The target is a CoA-binding domain-containing protein from Bacilli.

Target sequence: MFENPNSEQMATILKGAKTIAVVGLSDQPDRESYAVAKEMQNRGYRIIPVNPNISSALGEKAYHSLQDIPDPYEIINVFRRSEALPAVVIEANATACPVIWAQQGVYNEEAAKLAEAAGKTMIMDRCIMVMHSLFVKGKA

Starting minibinder sequence: SRESPEAMLEALFALIENGVEDEELREEMLEPAWWFKKFSGGKLTYKSLIRFSQDLQGFLRLRGGEAADRAIAMLDKLIAKLKVYLAEAEAEQ

Co-folded model of the target and the binder:
């Protein structure tokens, strides 16, 4: 039975990260993935787009896959259908990235099992930007 | 009869704006609530509002203090009402 990390754990993850690879990042400004990634970029994170259907987004080169990224990243933020999450996790498990963060509305128990078996931390069904606002950006 | 998820989201904003006297804490709660509202759009549900309200309580527990404790208690009441509405909505399915 999957449980998300608590607020302190999420805060530690977000404070410790510098670079976020965003799977399913759109280059269209009106899309949720773009708006969330842009706001995280404004908050000081480097955003690396992962989407085989675009060449760039947010001033960064887009990569077709997680393994194609030449630079280190500490969070994989996923904007994909819940049914596609296990495939993304299998790809993520081949990388050194320690954290997989599935966006609000994205939830899959099998994906969580796959991530845990590979020693990765999984977060699901939470907006990374909202969690950052609550647990990092606030003056508490 | 029962309030919609949208009406309950408005109640959450009213709770923060009118019930949280500490200006800094109020602003810290309002900003993420505005982003939550923006990305909920037409997909707002009792479940998602309960989850967000519980996440706010998580922030308040980390923040600490009497104002935060009072806000947690106000959110407990909101969440209890939302859970009743969720149960009623599910029974109608």
């Amino acid at each position: 039975m999957f449980e998300n990390p608590n607020s302190e754990q999420m805060a530690t993850i977000l404070k410790g990260a510098k670079t976020i690879a965003v799977v399913g990042l759109s280059d269209q400004p009106d899309r949720e993935s773009y708006a969330v990634a842009k706001e995280m970029q404004n908050r000081g994170y480097r955003i690396i787009p992962v989407n085989p259907n675009i060449s760039s987004a947010l001033g960064e080169k887009a990569y077709h896959s997680l393994q194609d990224i030449p630079d280190p990243y500490e969070i994989i933020n996923v904007f994909r259908r819940s049914e596609a999450l296990p495939a993304v996790v299998i790809e993520a498990n081949a990388t050194a990235c320690p954290v997989i963060w599935a966006q609000q509305g994205v939830y899959n128990e099998e994906a969580a099992k796959l991530a845990e078996a590979a020693g990765k931390t999984m977060i699901m069904d939470r907006c990374i930007m909202v969690m950052h606002s609550l647990f990092v950006k606030g003056k508490a | 009869s029962r309030e919609s998820p949208e009406a309950m989201l408005e109640a959450l904003f009213a709770l923060i704006e009118n019930g949280v006297e500490d200006e800094e804490l109020r602003e810290e709660m309002l900003e993420p609530a505005w982003w939550f509202k923006k990305f909920s759009g037409g997909k707002l549900t009792y479940k998602s509002l309960i989850r967000f309200s519980q996440d706010l309580q998580g922030f308040l527990r980390l923040r600490g203090g009497e104002a935060a404790d009072r806000a947690i208690a106000m959110l407990d009441k909101l969440i209890a009402k939302l859970k009743v509405y969720l149960a009623e909505a599910e029974a109608e399915q």

All structures and outcomes described here are computed predictions, and none has been checked by experiment.

## Step 1: Positions 36 and 62

What happens when the binder takes on Phe36→Glu in helix 2 and Leu62→Lys in helix 3?

Result: A large predicted loss, with no reliable placement of the binder. In the starting design, Phe36 grazes target Gln104 and Val130, while Leu62 rests against target Glu8. Charging two hydrophobic positions probably makes them costly to bury, though their effects cannot be separated. The start remains the working design.

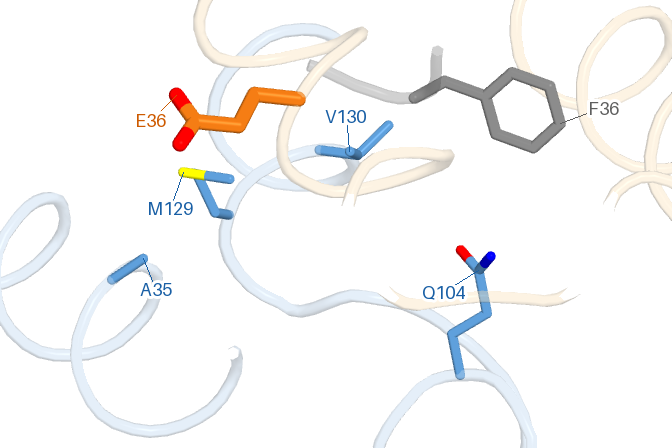
Phe36→Glu is overlaid on the earlier pose, with the old side chain gray, the new one orange, and target Ala35, Gln104, Met129 and Val130 blue. Only one of the repeated predictions is pictured each time, with dashes for its possible hydrogen bonds; the discussion ignores those that don't recur across predictions.

## Step 2: Position 31

How does Glu31→Met, in helix 2, compare with the working design?

Result: Predicted affinity falls. Glu31 forms a salt bridge with target Arg43 and a hydrogen bond to target Ser133, whereas methionine finds no lasting partner. The two side chains have similar reach, so the missing carboxylate is the likely cause. Glu31 stays.

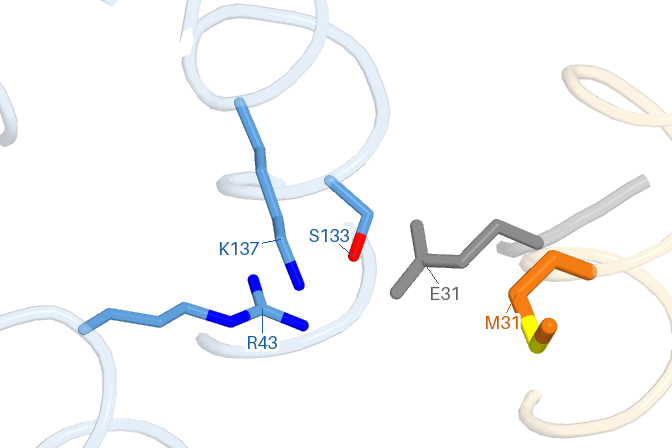
Glu31→Met is shown with target Arg43, Ser133 and Lys137.

## Step 3: Positions 28 and 31

What comes of pairing Glu28→Phe with Glu31→Asp in helix 2?

Result: The calculation strongly disfavors the pair, and it is dropped. Glu28 lies against target Lys139 and hydrogen-bonds to its backbone, while phenylalanine leans on target Lys137 and Gly138 instead. Asp31 loses the bridge to target Arg43 and only brushes target Ser133. Aspartate keeps the charge but may be too short, although either mutation could contribute.

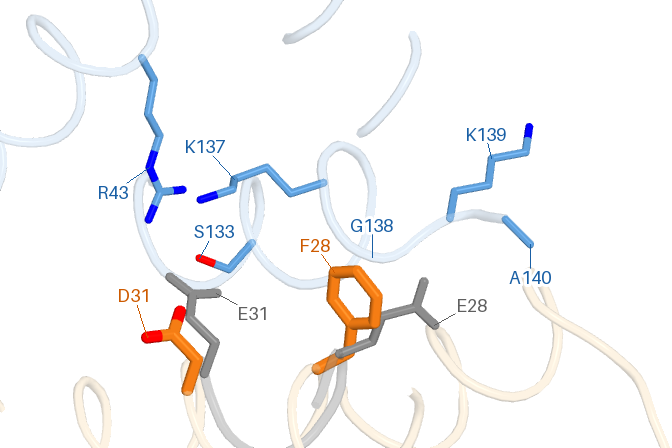
Glu28→Phe and Glu31→Asp appear with target Arg43, Ser133, Lys137, Gly138 and Lys139.

## Step 4: Position 62

What does Leu62→Tyr do in helix 3?

Result: The variant is predicted to bind more weakly, so Leu62 stays. Leucine sits against Glu8 in a target helix, but tyrosine lies against Lys139 near the target's C-terminus. The rigid ring may fit poorly where the leucine sits.

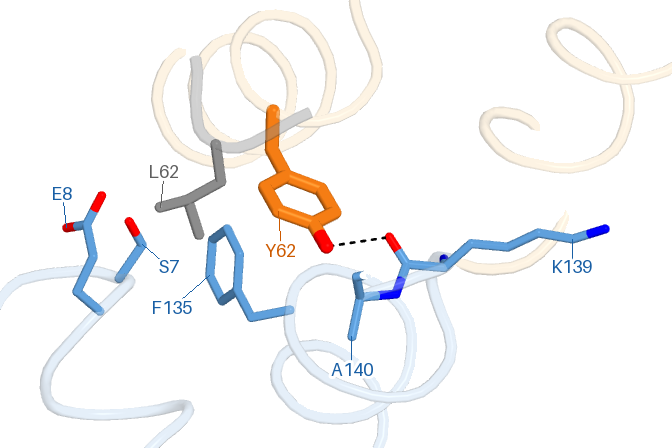
Leu62→Tyr is drawn with target Ser7, Glu8, Phe135 and Lys139.

## Step 5: Position 32

How does the binder respond to Pro32→Ile in helix 2?

Result: Predicted affinity falls sharply, and proline is retained. Isoleucine keeps proline's contact with target Leu134 and adds target Ser133, while binder Leu62 picks up target Phe135. However, binder Glu31 loses its bonds to target Arg43 and Ser133. The branched side chain may displace this polar neighbor, at a cost that extra packing does not repay.

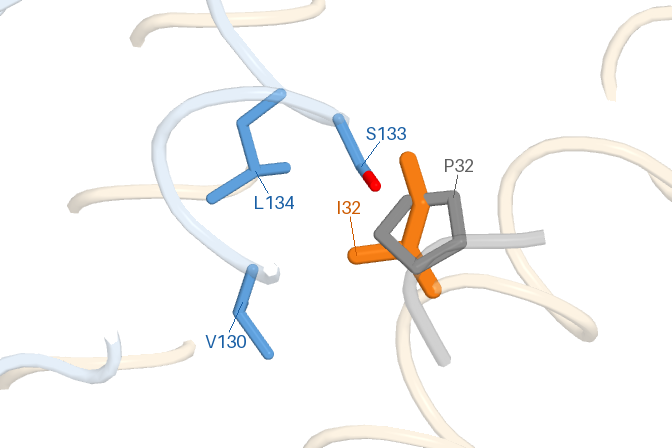
Pro32→Ile is shown beside target Val130, Ser133 and Leu134.

## Step 6: Position 56

What is the effect of Leu56→Met in helix 3?

Result: A predicted gain, and Met56 enters the working design. Leucine hardly reaches target Leu134, whereas methionine settles against it. The longer, unbranched side chain plausibly closes a small gap while keeping the contact hydrophobic.

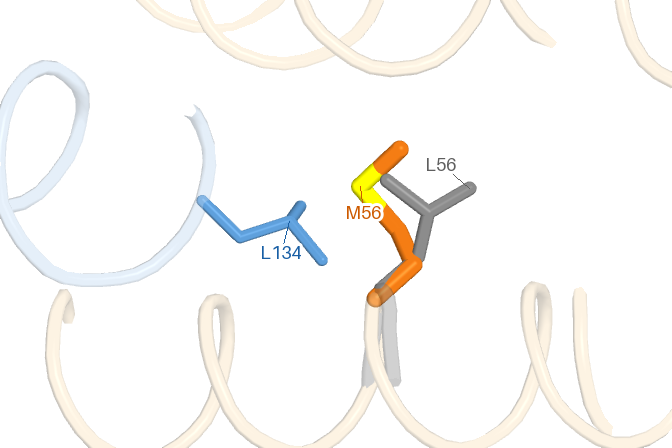
Leu56→Met appears next to target Leu134.

## Step 7: Position 39

What follows from Phe39→Tyr in helix 2?

Result: Predicted affinity is essentially unchanged, and Phe39 stays. Both rings rest on target Ala35 and Met129. The shared aromatic surface seems to do the work, with the added hydroxyl tolerated but gaining no partner.

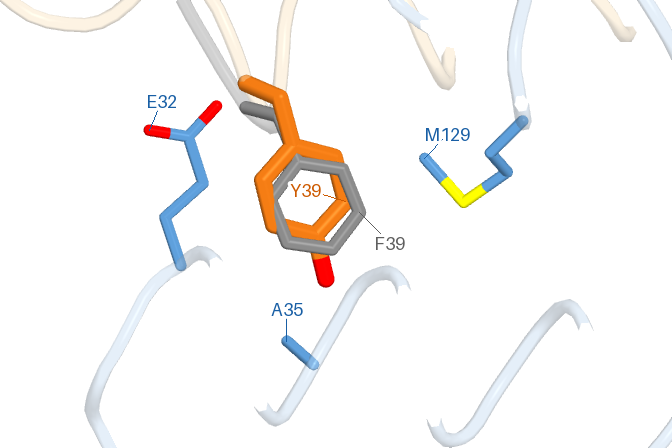
Phe39→Tyr is drawn with target Glu32, Ala35 and Met129.

## Step 8: Positions 59 and 62

How do Phe59→Met and Leu62→Met fare together in helix 3?

Result: The variant is predicted to bind more tightly and becomes the working design. Met59 keeps the ring's contacts with target Leu134 and Phe135 but gives up target Gly138. Met62, like leucine, lies against target Ser7 and Glu8. Elsewhere, binder Phe52 now reaches target Leu134. Flexible side chains may let the helix seat more snugly, but neither mutation can take the credit alone.

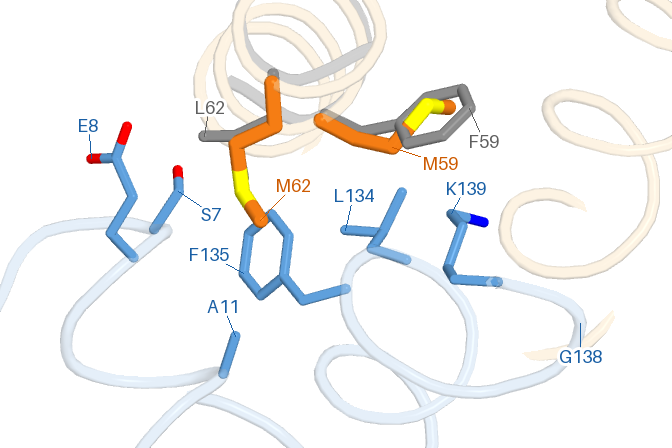
Phe59→Met and Leu62→Met are shown with target Ser7, Glu8, Leu134, Phe135 and Gly138.

## Step 9: Position 43

Where does Lys43→Arg, in the loop between helices 2 and 3, leave the design?

Result: It ranks about level, so Lys43 remains. Either residue forms a salt bridge with target Glu32, suggesting that the positive charge matters more than the group carrying it. Binder Phe52 loses its contact with target Leu134 without an evident penalty.

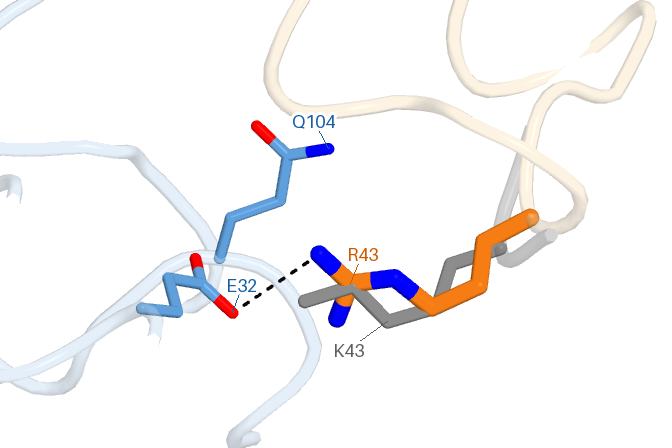
Lys43→Arg appears with target Glu32 and Gln104.

## Step 10: Positions 41, 51 and 81

What happens with Gly41→Val in the loop, Arg51→Asp in helix 3 and Lys81→Arg in helix 4?

Result: Predicted affinity rises, and all three mutations are carried forward. Arg51 bridges to target Asp125 but lies against the like-charged target Arg126. Aspartate reverses this arrangement, bridging to Arg126 while sitting near the negative Asp125. Complementing the residue it actually rests against may be the better trade. Positions 41 and 81 have no persistent target contact before or after, so Asp51 is the likeliest contributor, though this step does not isolate it.

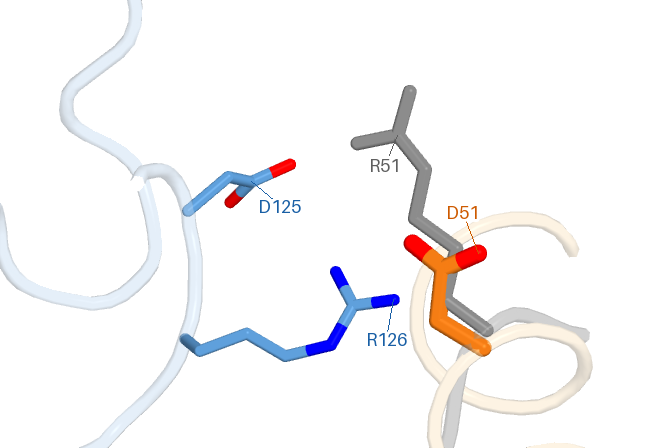
Arg51→Asp is drawn with target Asp125 and Arg126.

## Step 11: Positions 51, 55 and 59

What do Asp51→Tyr, Asp55→Glu and Met59→Phe do along helix 3?

Result: The combination ranks lower and is set aside. Tyr51 still touches target Arg126 but cannot form aspartate's salt bridge. Glu55 preserves its own bridge to Arg126 and the contact with target Met131, while its other packing moves from Arg126 to target Phe135. Phe59 meets target Leu134 and Phe135 as methionine does. Binder Glu31 also loses its hydrogen bond to target Ser133, so lost polar bonds may explain the decline.

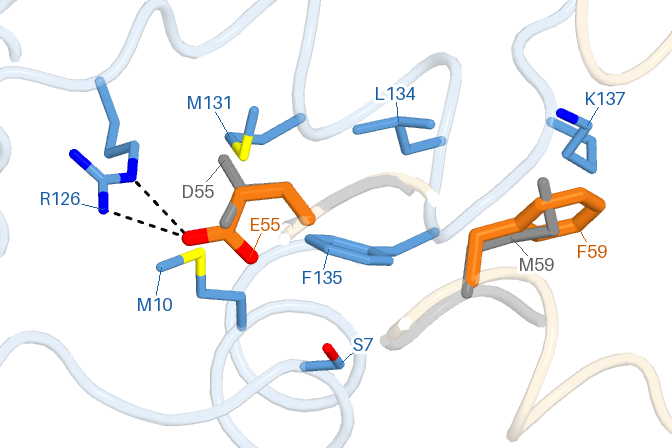
Asp55→Glu and Met59→Phe are shown with target Arg126, Met131, Leu134 and Phe135.

## Step 12: Positions 43, 58 and 62

How does the design fare with Lys43→Tyr in the loop, plus Gly58→Tyr and Met62→Phe in helix 3?

Result: It is predicted to bind much more weakly, and none of the mutations is kept. Tyr43 trades the salt bridge with target Glu32 for contact with target Gly105. Tyr58 presses on target Ser7, Glu8 and Phe135, where glycine makes little contact, and Phe62 leaves Ser7 and Glu8 for target Lys139. Some contacts appear elsewhere, but binder Trp35 and Phe39 lose target Glu39 and Ala35, respectively. The added bulk may shift the binder across the site.

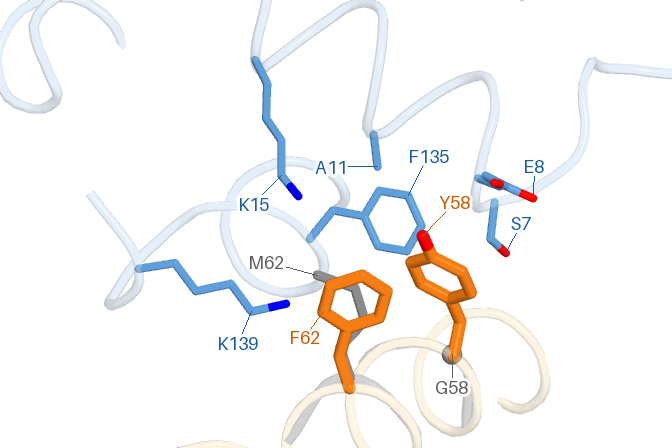
Met62→Phe and Gly58→Tyr appear with target Ser7, Glu8, Phe135 and Lys139, with the old binder overlaid on the new pose.

## Step 13: Positions 35, 48 and 55

What comes of Trp35→Lys in helix 2, combined with Ser48→Tyr and Asp55→Trp in helix 3?

Result: A large predicted loss, so the working design stands. No dependable bound arrangement emerges, leaving only the old contacts as a guide. Trp35 covers target Glu39 and Met129, Ser48 skims target Gln104, and Asp55 bridges to target Arg126 while touching target Met131. Removing both a broad ring contact and a salt bridge is a plausible cause.

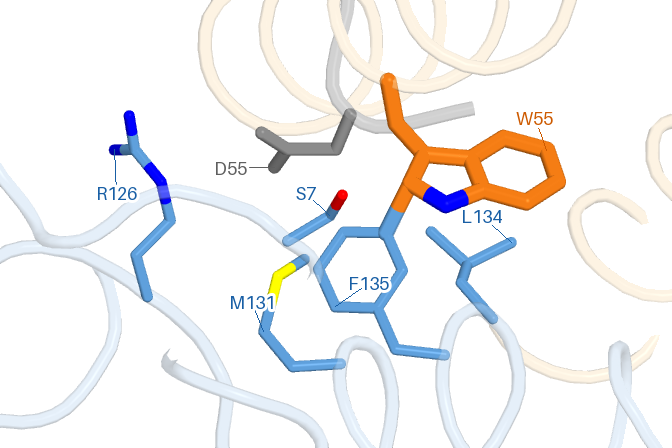
Asp55→Trp is drawn with target Ser7, Arg126, Met131, Leu134 and Phe135.

## Step 14: Positions 43, 51 and 56

What is the effect of Lys43→Leu in the loop with Asp51→Trp and Met56→Glu in helix 3?

Result: The variant ranks far lower and is discarded, and its position on the target is uncertain. The mutations remove the charges that pair with target Glu32 and Arg126, and put a carboxylate where methionine meets target Leu134. Any of these chemical mismatches could contribute.

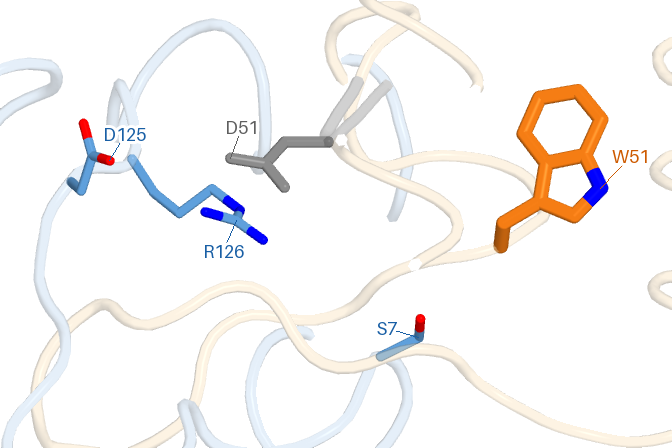
Asp51→Trp is overlaid on the earlier pose, with target Ser7, Asp125 and Arg126.

## Step 15: Positions 70, 85 and 89

How do Arg70→Lys, Tyr85→Ser and Ala89→Glu in helix 4 affect the design?

Result: There is no appreciable predicted change, and they are not adopted. None of these positions engages the target consistently with either side chain, which probably explains why changes in size and charge are tolerated.

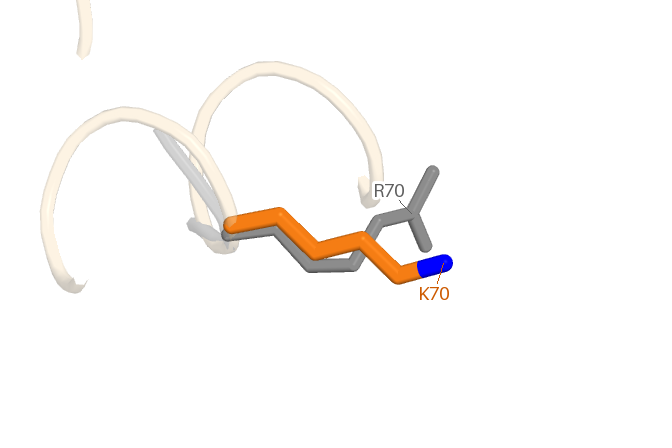
Arg70→Lys is shown with no target residue near enough to draw.

## Step 16: Positions 36 and 51

What follows from Phe36→Glu in helix 2 together with Asp51→Leu in helix 3?

Result: The pair is heavily disfavored by the calculation and is not kept. The binder docks differently: Glu36 has no stable contact, whereas phenylalanine rests on target Val130, and Leu51 meets target Lys137 in place of the bridge to target Arg126. Both variants carrying Glu36 show large predicted losses, suggesting a need for a hydrophobic residue there, but each includes a second mutation.

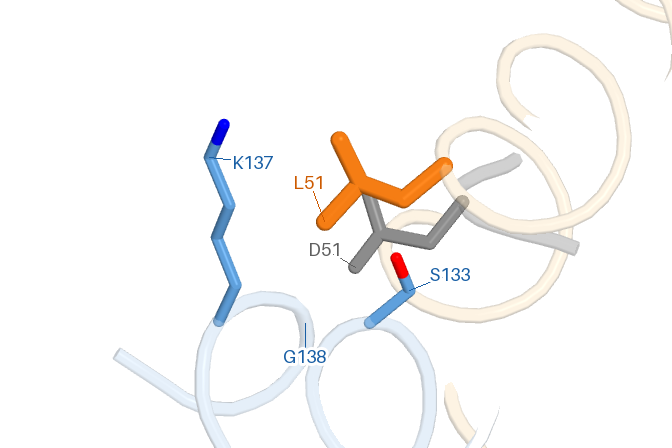
Asp51→Leu appears with target Ser133, Lys137 and Gly138, with the old binder overlaid on the new pose.

## Step 17: Position 11

What does Ala11→Met do in helix 1?

Result: Predicted affinity holds about steady, and binder Ala11 stays. Neither side chain makes sustained contact with the target, so methionine's extra reach appears to offer nothing here.

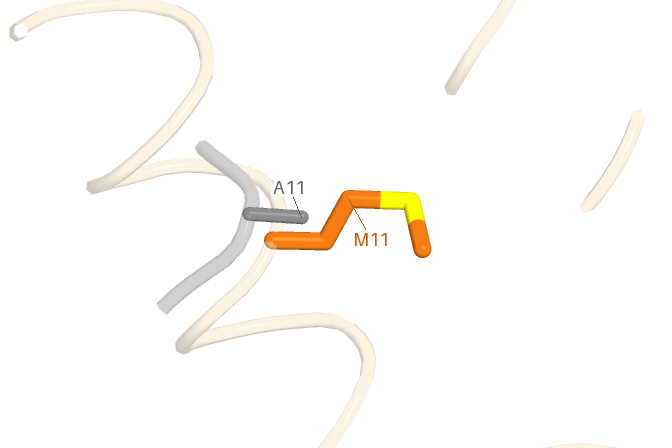
Ala11→Met is shown without target residues, as none lies close enough.

## Step 18: Positions 52 and 55

How do Phe52→Ile and Asp55→Pro in helix 3 compare with the working design?

Result: Predicted affinity falls steeply, and both are rejected. Phe52 lies against target Val130 and Leu134, which the smaller isoleucine only grazes. Pro55 retains contact with target Met131 but loses the salt bridge to target Arg126. Lacking a backbone amide hydrogen, proline may also distort the helix. A new bridge from binder Lys47 to target Asp125 apparently does not compensate.

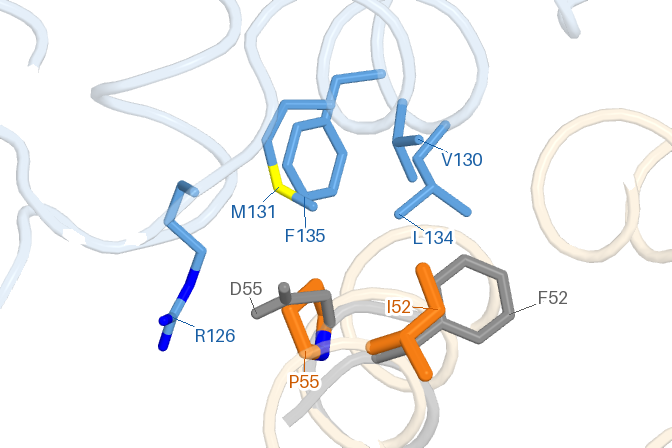
Asp55→Pro and Phe52→Ile are drawn with target Arg126, Val130, Met131, Leu134 and Phe135.

## The overall best design

The working design from step 10 is the best overall and ranks far higher than the start. It carries Gly41→Val, Arg51→Asp, Leu56→Met, Phe59→Met, Leu62→Met and Lys81→Arg, and its interface is predicted with confidence.

Final sequence: SRESPEAMLEALFALIENGVEDEELREEMLEPAWWFKKFSVGKLTYKSLIDFSQDMQGMLRMRGGEAADRAIAMLDKLIARLKVYLAEAEAEQ

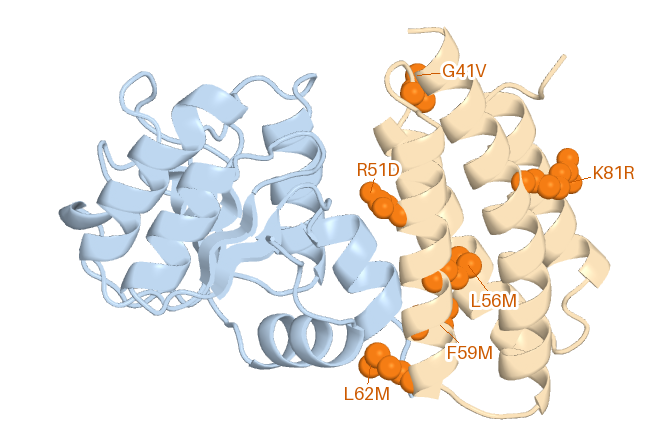
The whole final complex is shown with the target pale blue, the binder pale orange, and side chains that differ from the start as orange spheres.

## What does this target want from a binder?

The predictions favor a hydrophobic face, built from binder helices 2 and 3, over target Met129, Val130, Leu134 and Phe135. Aromatic rings at binder positions 35, 36, 39 and 52 supply much of it, with Phe and Tyr about equal at 39. Compact proline suits position 32, and flexible methionine suits 56. Methionines are also favored as a pair at 59 and 62, the latter lying against target Ser7 and Glu8.

Around this face, the predictions favor complementary charges: Glu31 for target Arg43, Ser133 and Lys137, Lys or Arg at 43 for target Glu32, and aspartates at 51 and 55 for target Arg126. The case for the aspartates rests on combined mutations.

The calculations argue against removing the carboxylate at 31, placing isoleucine beside it at 32, or putting an aromatic ring at 62. With less certainty about individual mutations, they also disfavor charges at hydrophobic positions 35, 36 and 56, and proline within helix 3. Extra packing is best avoided when it comes at the expense of the existing salt bridges.